A tryptophan sits on a strand of the bacterial ribosomal silencing factor RsfS, offering its broad aromatic ring to a binder. The site around it mixes hydrophobic side chains with acidic ones. Here we follow a series of variants of a 63-residue minibinder against that site.

The target sequence: MARKQKASSQPTAEALLALVEQSLDDNKADDIKVIPLEGKSDIADFMVVASGTSGRRLDSITEHLLGRLKTAGVKGMHAEGRQSGEWVLVDAGDVIVHLFRPEFREHYAIEKLWEAEFSNRVSQEAWPA

The starting binder: MSRRERKLVLAKAKSEKEFERIVEEYIEESKKKPYLLSIPLEGTLFEFYLRGGEIKDNFPIER

Predicted structure:
């Protein structure tokens, strides 16, 4: 046999990102932003931020995202905040997805997530050990 | 080691004191199990990767 067949393989970080972006777009999440974290943080390879217009919308977007990732063989993913109606976090390992109501996103200036690309050195202002 | 071993926590704090208390609590809890703690403070959302009683990484930057 010249090749080895894998029954189930995890997506690469880039393939995972593509699945996430497609799912969010298909389910009408708004204002999708992708933040590459290479060279910035080891918590993930990509952070994705998007909005949904209501708590029900956030939950629906989350449900479809988790289903799409599960079908693609992603293991060990978690979601938190689905009951809040304001903010949902999906941890898919190499990709972290934040889903917000627009008013929550605006209130907490969430767009500053990508400003970290300009302010790598500011991470030294993080919590004292 | 897989990033999928960590426990996910969303938290909110009403004050800087409460924020610090929550972060310290999960730093201590991280001695048992890794955490990804997402917590806003005053218009900035922080992600903390906590493991072994330490902040291993954090993102995004406070502001």

Every structure and binding outcome below is computed, and none is measured. Each candidate adds mutations to the reference, the best design so far, which is initially the starting binder.

## Candidate 1: A11->L and I55->S

Computationally, the binder carrying A11->L and I55->S binds less well than the reference. In the reference, A11 on the binder's first strand grazes the target's tryptophan W87, while I55 on the fourth strand rests against another target tryptophan, W127. Serine may be too small and polar to cover that ring, but the variant cannot be placed reliably, so the cause is uncertain. The reference stays.

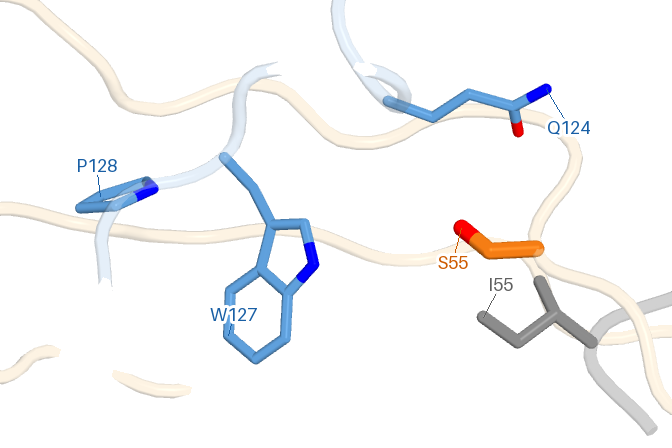
I55->S near target Q124, W127 and P128, with the old side chain in gray, the new one in orange and target residues in blue. Only one of the repeated predictions is pictured each time, with dashes for its possible hydrogen bonds; the text goes by what most predictions agree on, which may be fewer bonds.

## Candidate 2: K12->M and F19->M

Should K12->M and F19->M be adopted, the target is expected to be held more weakly. The binder's K12, on the first strand, forms a salt bridge with target E86, and its helix residue F19 lies against target W127. Methionine supplies neither a charge nor an aromatic ring, a plausible explanation, though there is no dependable structure to check. Neither mutation is kept.

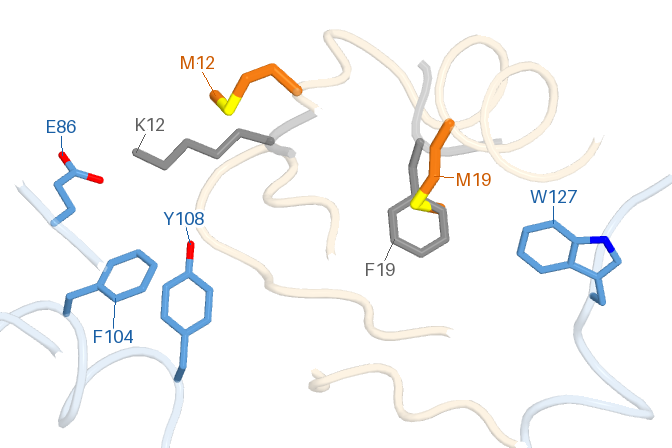
K12->M and F19->M with target E86, F104, Y108 and W127.

## Candidate 3: P40->T and F48->W

Predicted binding by the P40->T and F48->W variant trails the reference by a wide margin. Binder P40, on the second strand, meets target W87 and Y108, and binder F48, on the third, meets target W127. Threonine adds polarity and tryptophan adds bulk. Either might disturb these aromatic contacts, but the modelled complex is too uncertain to say. Both are dropped.

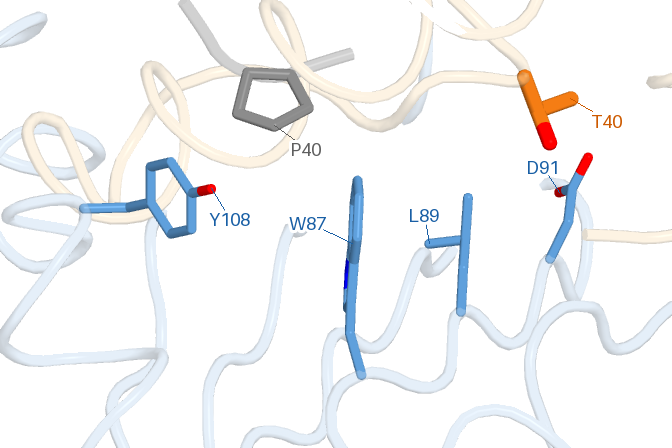
P40->T near target W87 and Y108, with the variant laid onto the earlier design's pose.

## Candidate 4: R6->K and R63->Q

With R6->K and R63->Q, computed affinity is roughly maintained. In a binder loop, K6 reproduces the arginine's salt bridge to target D91 and its hydrogen bonds to the backbone of target I43 and G93, suggesting that either positive side chain can serve in this setting. Binder position 63 has no lasting contact before or after. The binder shifts, trading some contacts elsewhere, and the reference is unchanged.

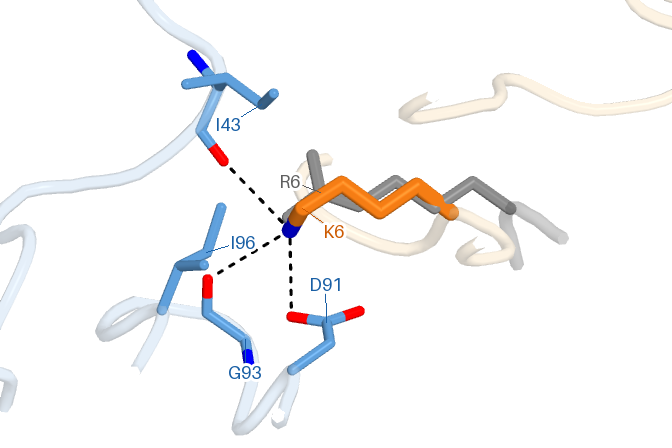
R6->K among target I43, D91, G93 and I96.

## Candidate 5: N58->I and R63->L

The N58->I and R63->L form is predicted to grip the target much more tightly. At the binder's end, where arginine had no steady partner, L63 settles against target F100, F104 and Y108. On the fourth strand, position 58 only exchanges a light touch on target S41 and S123 for one on V122 and E125.

Burying leucine among aromatic rings is an attractive explanation. However, the binder also shifts, bringing its E16 and F19 onto target F118, and neither mutation is tested alone. Both enter the new reference.

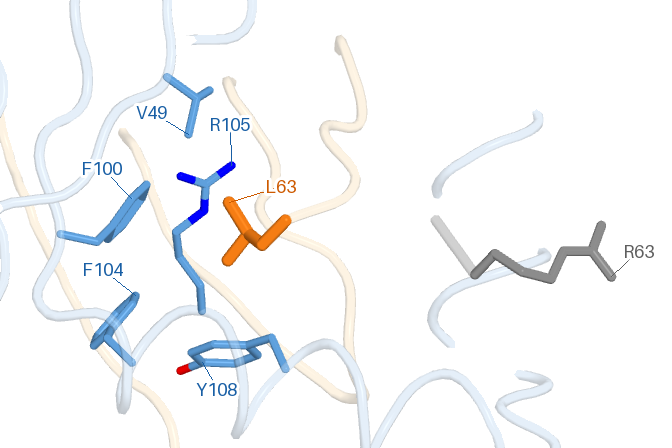
R63->L near target F100, F104 and Y108, with the old binder laid onto the new pose.

## Candidate 6: L10->K and P40->L

With L10->K and P40->L, the modelled grip loosens sharply. On the binder's first strand, K10 keeps the leucine's target neighbors E80, W87 and L89. Binder L40 retains target W87 and swaps Y108 for F100 and F104, while the binder's helix loses contacts with target F118 and W127. A charge against the nonpolar faces of target W87 and L89 may be costly, especially as no salt bridge forms with E80. The reference stays.

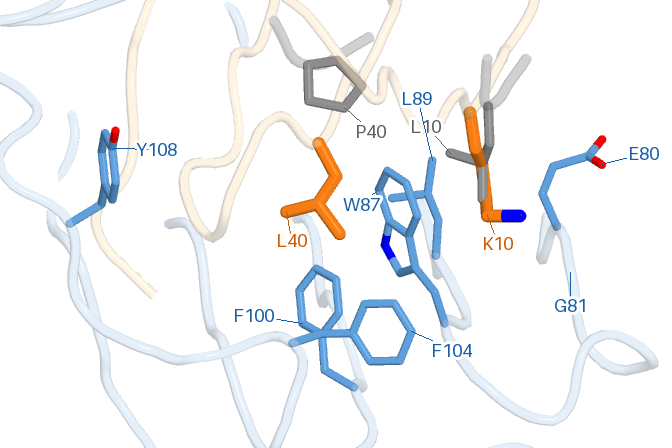
L10->K and P40->L with target E80, W87, L89, F100, F104 and Y108.

## Candidate 7: K12->M and P40->E

In the calculations, the binder carrying K12->M and P40->E compares very unfavorably with the reference. Binder M12 gives up the salt bridge to target E86 and leans on W87 and F104. Binder E40 puts a negative charge against target W87 and Y108, where proline sat. Both the lost ion pair and the charge among aromatic rings could hurt. Neither mutation carries forward.

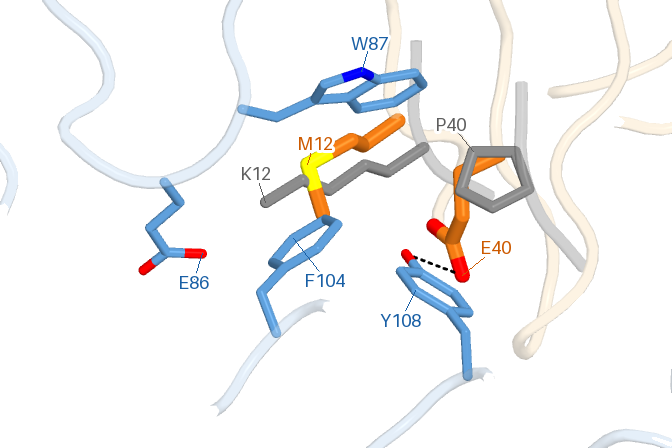
K12->M and P40->E beside target E86, W87, F104 and Y108.

## Candidate 8: L10->K and D57->S

If L10->K and D57->S are adopted, the predicted hold on the target is far weaker. In the reference, fourth-strand D57 hydrogen bonds to target S41 and the backbone of D42, which a shorter serine may struggle to reach. Lysine again replaces the leucine covering target W87 and L89. No trustworthy arrangement emerges to separate these possibilities, and the reference stands.

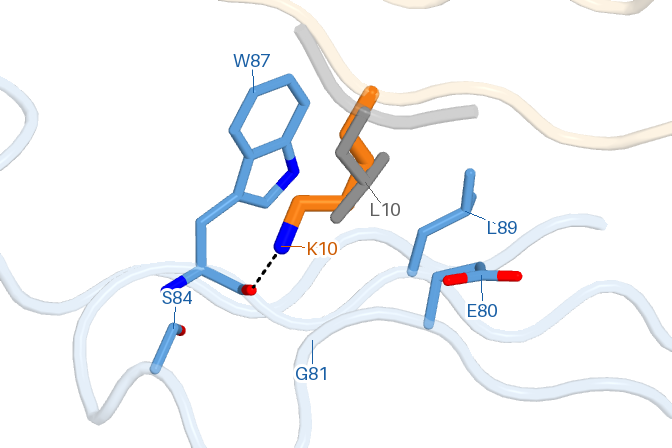
L10->K near target E80, W87 and L89.

## Candidate 9: P40->L and I61->A

Computed binding by the P40->L and I61->A variant surpasses that of the reference. Binder L40 stays on target W87 and reaches F104 in place of Y108. On the fourth strand, I61 rested on target M47, whereas A61 only brushes I35 and M47. The binder shifts, and its L45 picks up target M47.

Leucine plausibly suits the aromatic patch, and alanine may allow the repositioning. The result also casts suspicion on L10->K in candidate 6, which shared P40->L. This variant becomes the reference.

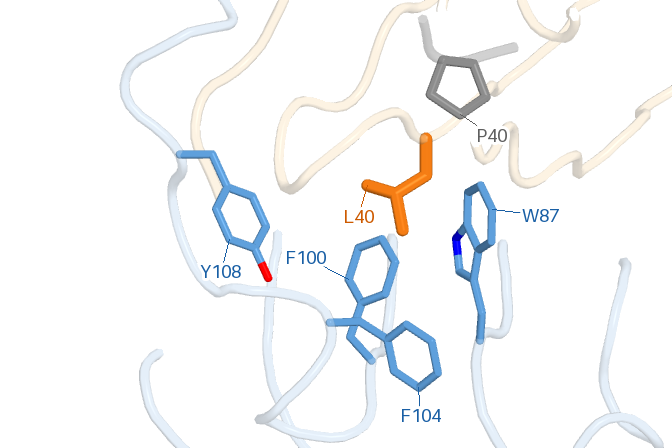
P40->L among target W87, F100, F104 and Y108.

## Candidate 10: F19->W and I55->R

With F19->W and I55->R, predicted affinity falls steeply. Neither binder position has a stable contact in the current reference. W19 still has none, and R55 merely skims target W127, so local contacts explain little. The binder moves, however, and loses the hydrogen bonds from its D57 to target S41 and from its E62 backbone to target K33. Both mutations are dropped.

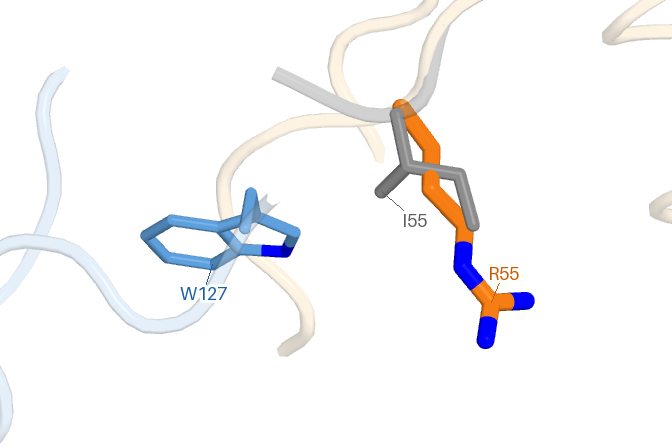
I55->R beside target W127, with the old binder laid onto the new pose.

## Candidate 11: L8->H and L41->M

The L8->H and L41->M form grips the target more tightly in the model. On the binder's first strand, H8 preserves the leucine's contacts with target H78, E80, L89 and D91 and adds a hydrogen bond to D91. On the second strand, M41 reaches target W114 and F118, where L41 made no consistent contact.

Histidine seems suited to its partly polar surroundings, and flexible methionine to fitting against rings. Either or both may account for the gain, and both join the reference.

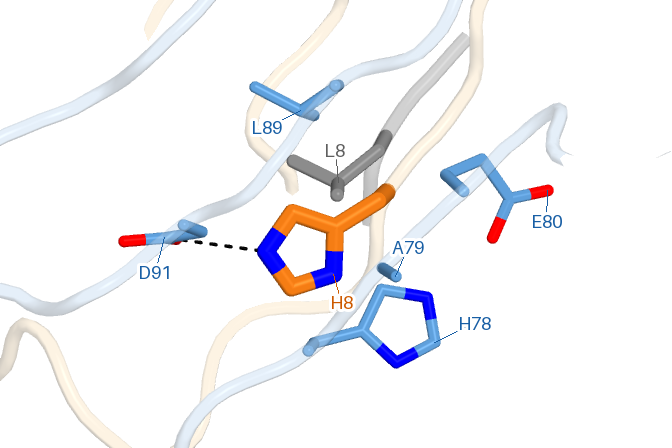
L8->H among target H78, E80, L89 and D91.

## Candidate 12: R6->K and K12->A

With R6->K and K12->A, the predicted grip loosens. Binder K6 keeps the salt bridge to target D91 but this time loses the hydrogen bond to the I43 backbone. Binder A12 surrenders the salt bridge to target E86 and the packing against W87 and F104, and only grazes Y108. Since R6->K was tolerated in candidate 4, alanine is the likelier cause, though the reference has changed since then. Neither is kept.

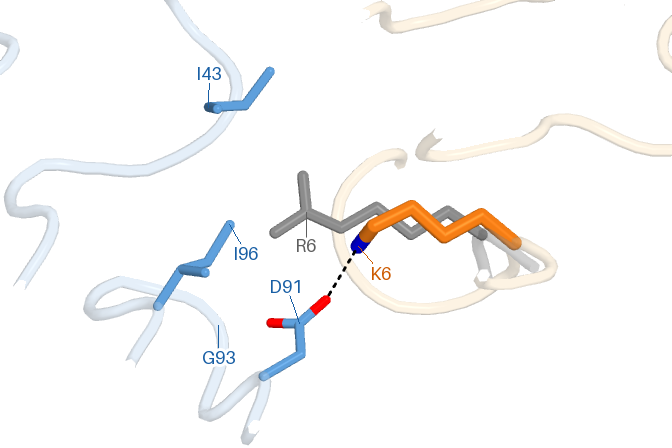
R6->K near target I43, D91, G93 and I96.

## Candidate 13: L10->R and I55->F

Computationally, the binder carrying L10->R and I55->F binds far less well than the reference. Binder R10 still meets target E80, W87 and L89, even adding a hydrogen bond to the W87 backbone, and binder F55 still meets target W127. Nearby, the binder's H8 loses target E80. The contacts hardly explain so large a drop, but partly burying a charge at position 10 may again be expensive. The reference stays.

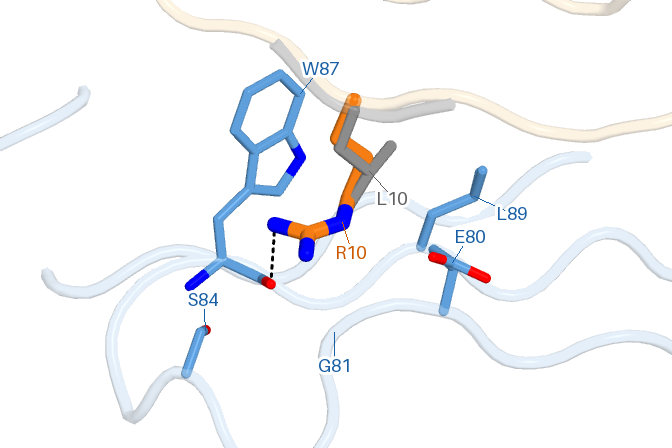
L10->R beside target E80, W87 and L89.

## Candidate 14: K12->R and E47->L

Should K12->R and E47->L be adopted, the target is expected to be held much more weakly. Binder R12 remains against target W87 and F104 but, despite its charge, loses the salt bridge to E86. On the binder's third strand, L47 keeps target I43 and M47 but cannot make the glutamate's hydrogen bond to H98. Packing alone apparently does not replace these polar links. Both mutations are discarded.

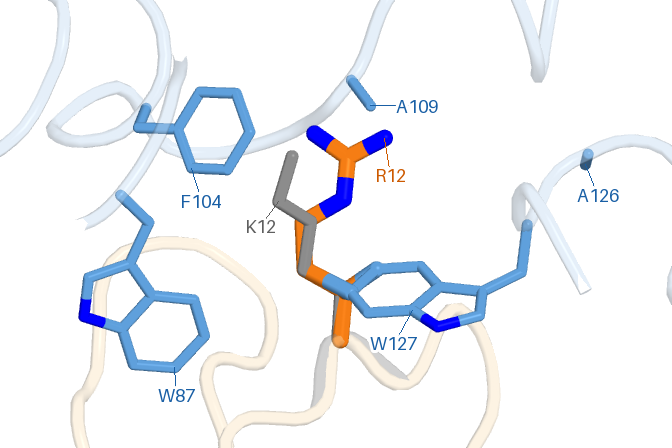
K12->R near target W87 and F104, with the old binder laid onto the new pose.

## Candidate 15: F59->W and P60->T

Modelled binding by the F59->W and P60->T variant falls far behind the reference. On the binder's fourth strand, F59 nestles among target I35, L37, K40, S41 and M47, and W59 keeps all but K40. Binder position 60 goes from brushing target S119 and S123 to brushing only S119. These modest changes leave the cause unclear, although the larger ring may fit poorly, or proline may have helped shape the backbone. The reference stands.

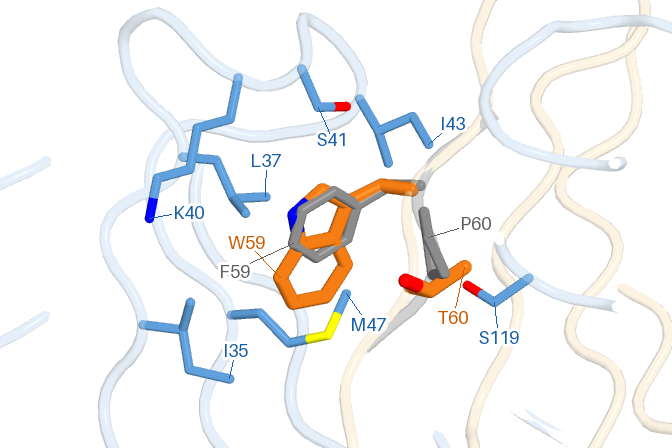
F59->W and P60->T with target I35, L37, K40, S41, M47 and S119.

## Candidate 16: L10->I and E42->G

With L10->I and E42->G, predicted affinity stays about level. Binder I10 covers target E80, W87 and L89 as leucine does, consistent with a preference for an uncharged, hydrophobic side chain. In a binder loop, G42 removes a negative charge close to target E115 but also most of the contact with it, effects that may cancel. The reference is retained.

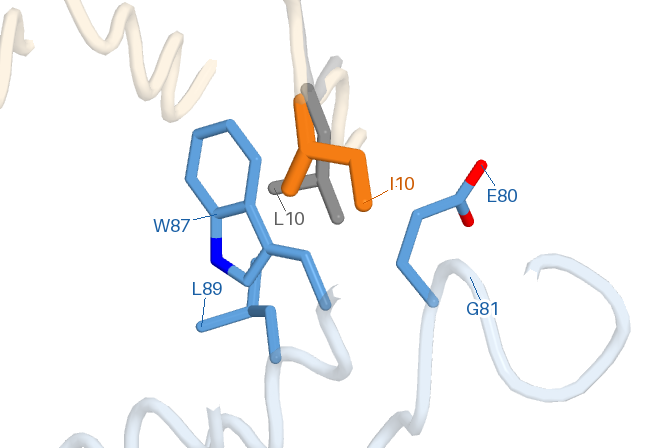
L10->I among target E80, G81, W87 and L89.

## Candidate 17: M41->R and E62->K

The M41->R and E62->K form is predicted to grip the target less tightly. Binder R41 abandons the methionine's contacts with target W114 and F118. In the binder's tail, K62 keeps a backbone hydrogen bond to target K33 but loses the salt bridge to K112, lying against H107 and E115 instead. Either loss could explain the decline, and neither mutation is kept.

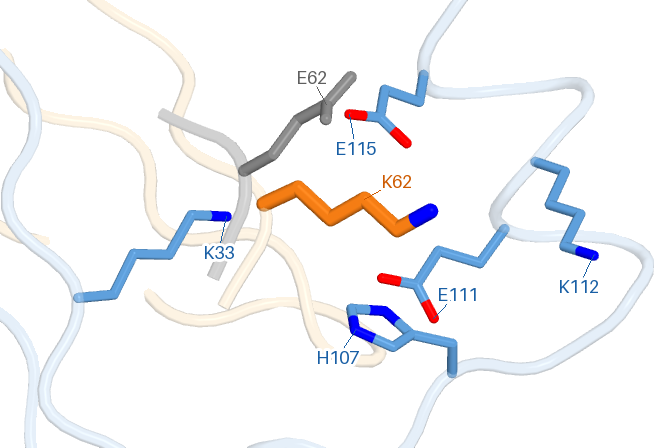
E62->K near target K33, H107, K112 and E115.

## Candidate 18: E42->A and F59->I

With E42->A and F59->I, the computed grip loosens greatly, and the variant finds no convincing placement. In the reference, binder E42 lies against target E115, and binder F59 covers the patch around target I35, L37 and M47. Because removing the glutamate was tolerated in candidate 16, losing the phenyl ring is the more probable cause. The reference stays.

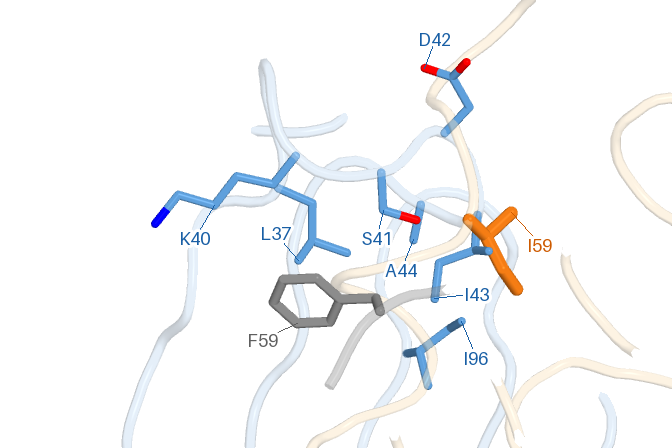
F59->I near target L37, K40 and S41, with the variant laid onto the earlier design's pose.

## The final design

Candidate 11 is the best of the series, with far stronger predicted binding than the start and a confidently modelled interface. It carries L8->H, P40->L, L41->M, N58->I, I61->A and R63->L.

Its sequence: MSRRERKHVLAKAKSEKEFERIVEEYIEESKKKPYLLSILMEGTLFEFYLRGGEIKDIFPAEL

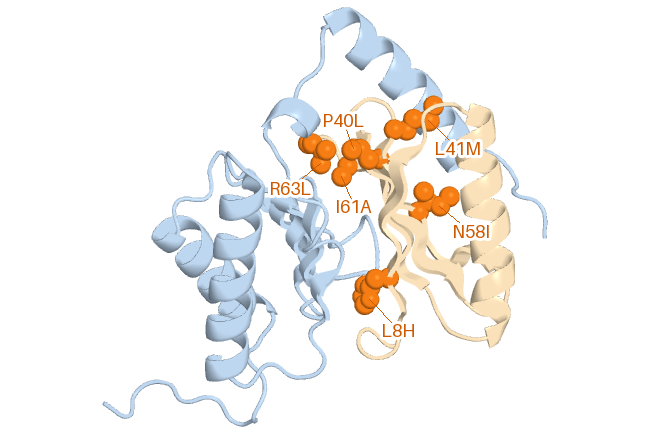
The whole final complex, with the target in pale blue, the binder in pale orange and side chains that differ from the start as orange spheres.

## What RsfS wants from a binder

The mutations come in pairs, so preferences at single positions are inferences. The predictions favor nonpolar side chains on the target's aromatic surfaces: leucine or isoleucine at binder position 10 and leucine at 40 against target W87, leucine at 63 against target F100, and methionine at 41 against target W114 and F118. They also favor keeping binder F59 on the patch around target L37, and binder F19, F48 and I55 around target W127. A small side chain appears sufficient at binder position 61.

The favored polar residues have specific partners. The binder's R3 pairs with target D45 and D94, its R6 and H8 with target D91, its K12 with target E86, and its E62 with target K112. Binder E47 and D57 hydrogen bond to target H98 and S41, respectively.

The predictions disfavor variants that put a charge at binder positions 10, 40 or 41, resize F59, or break the polar links of K12, E47 or E62, even when the replacement touches much the same target residues.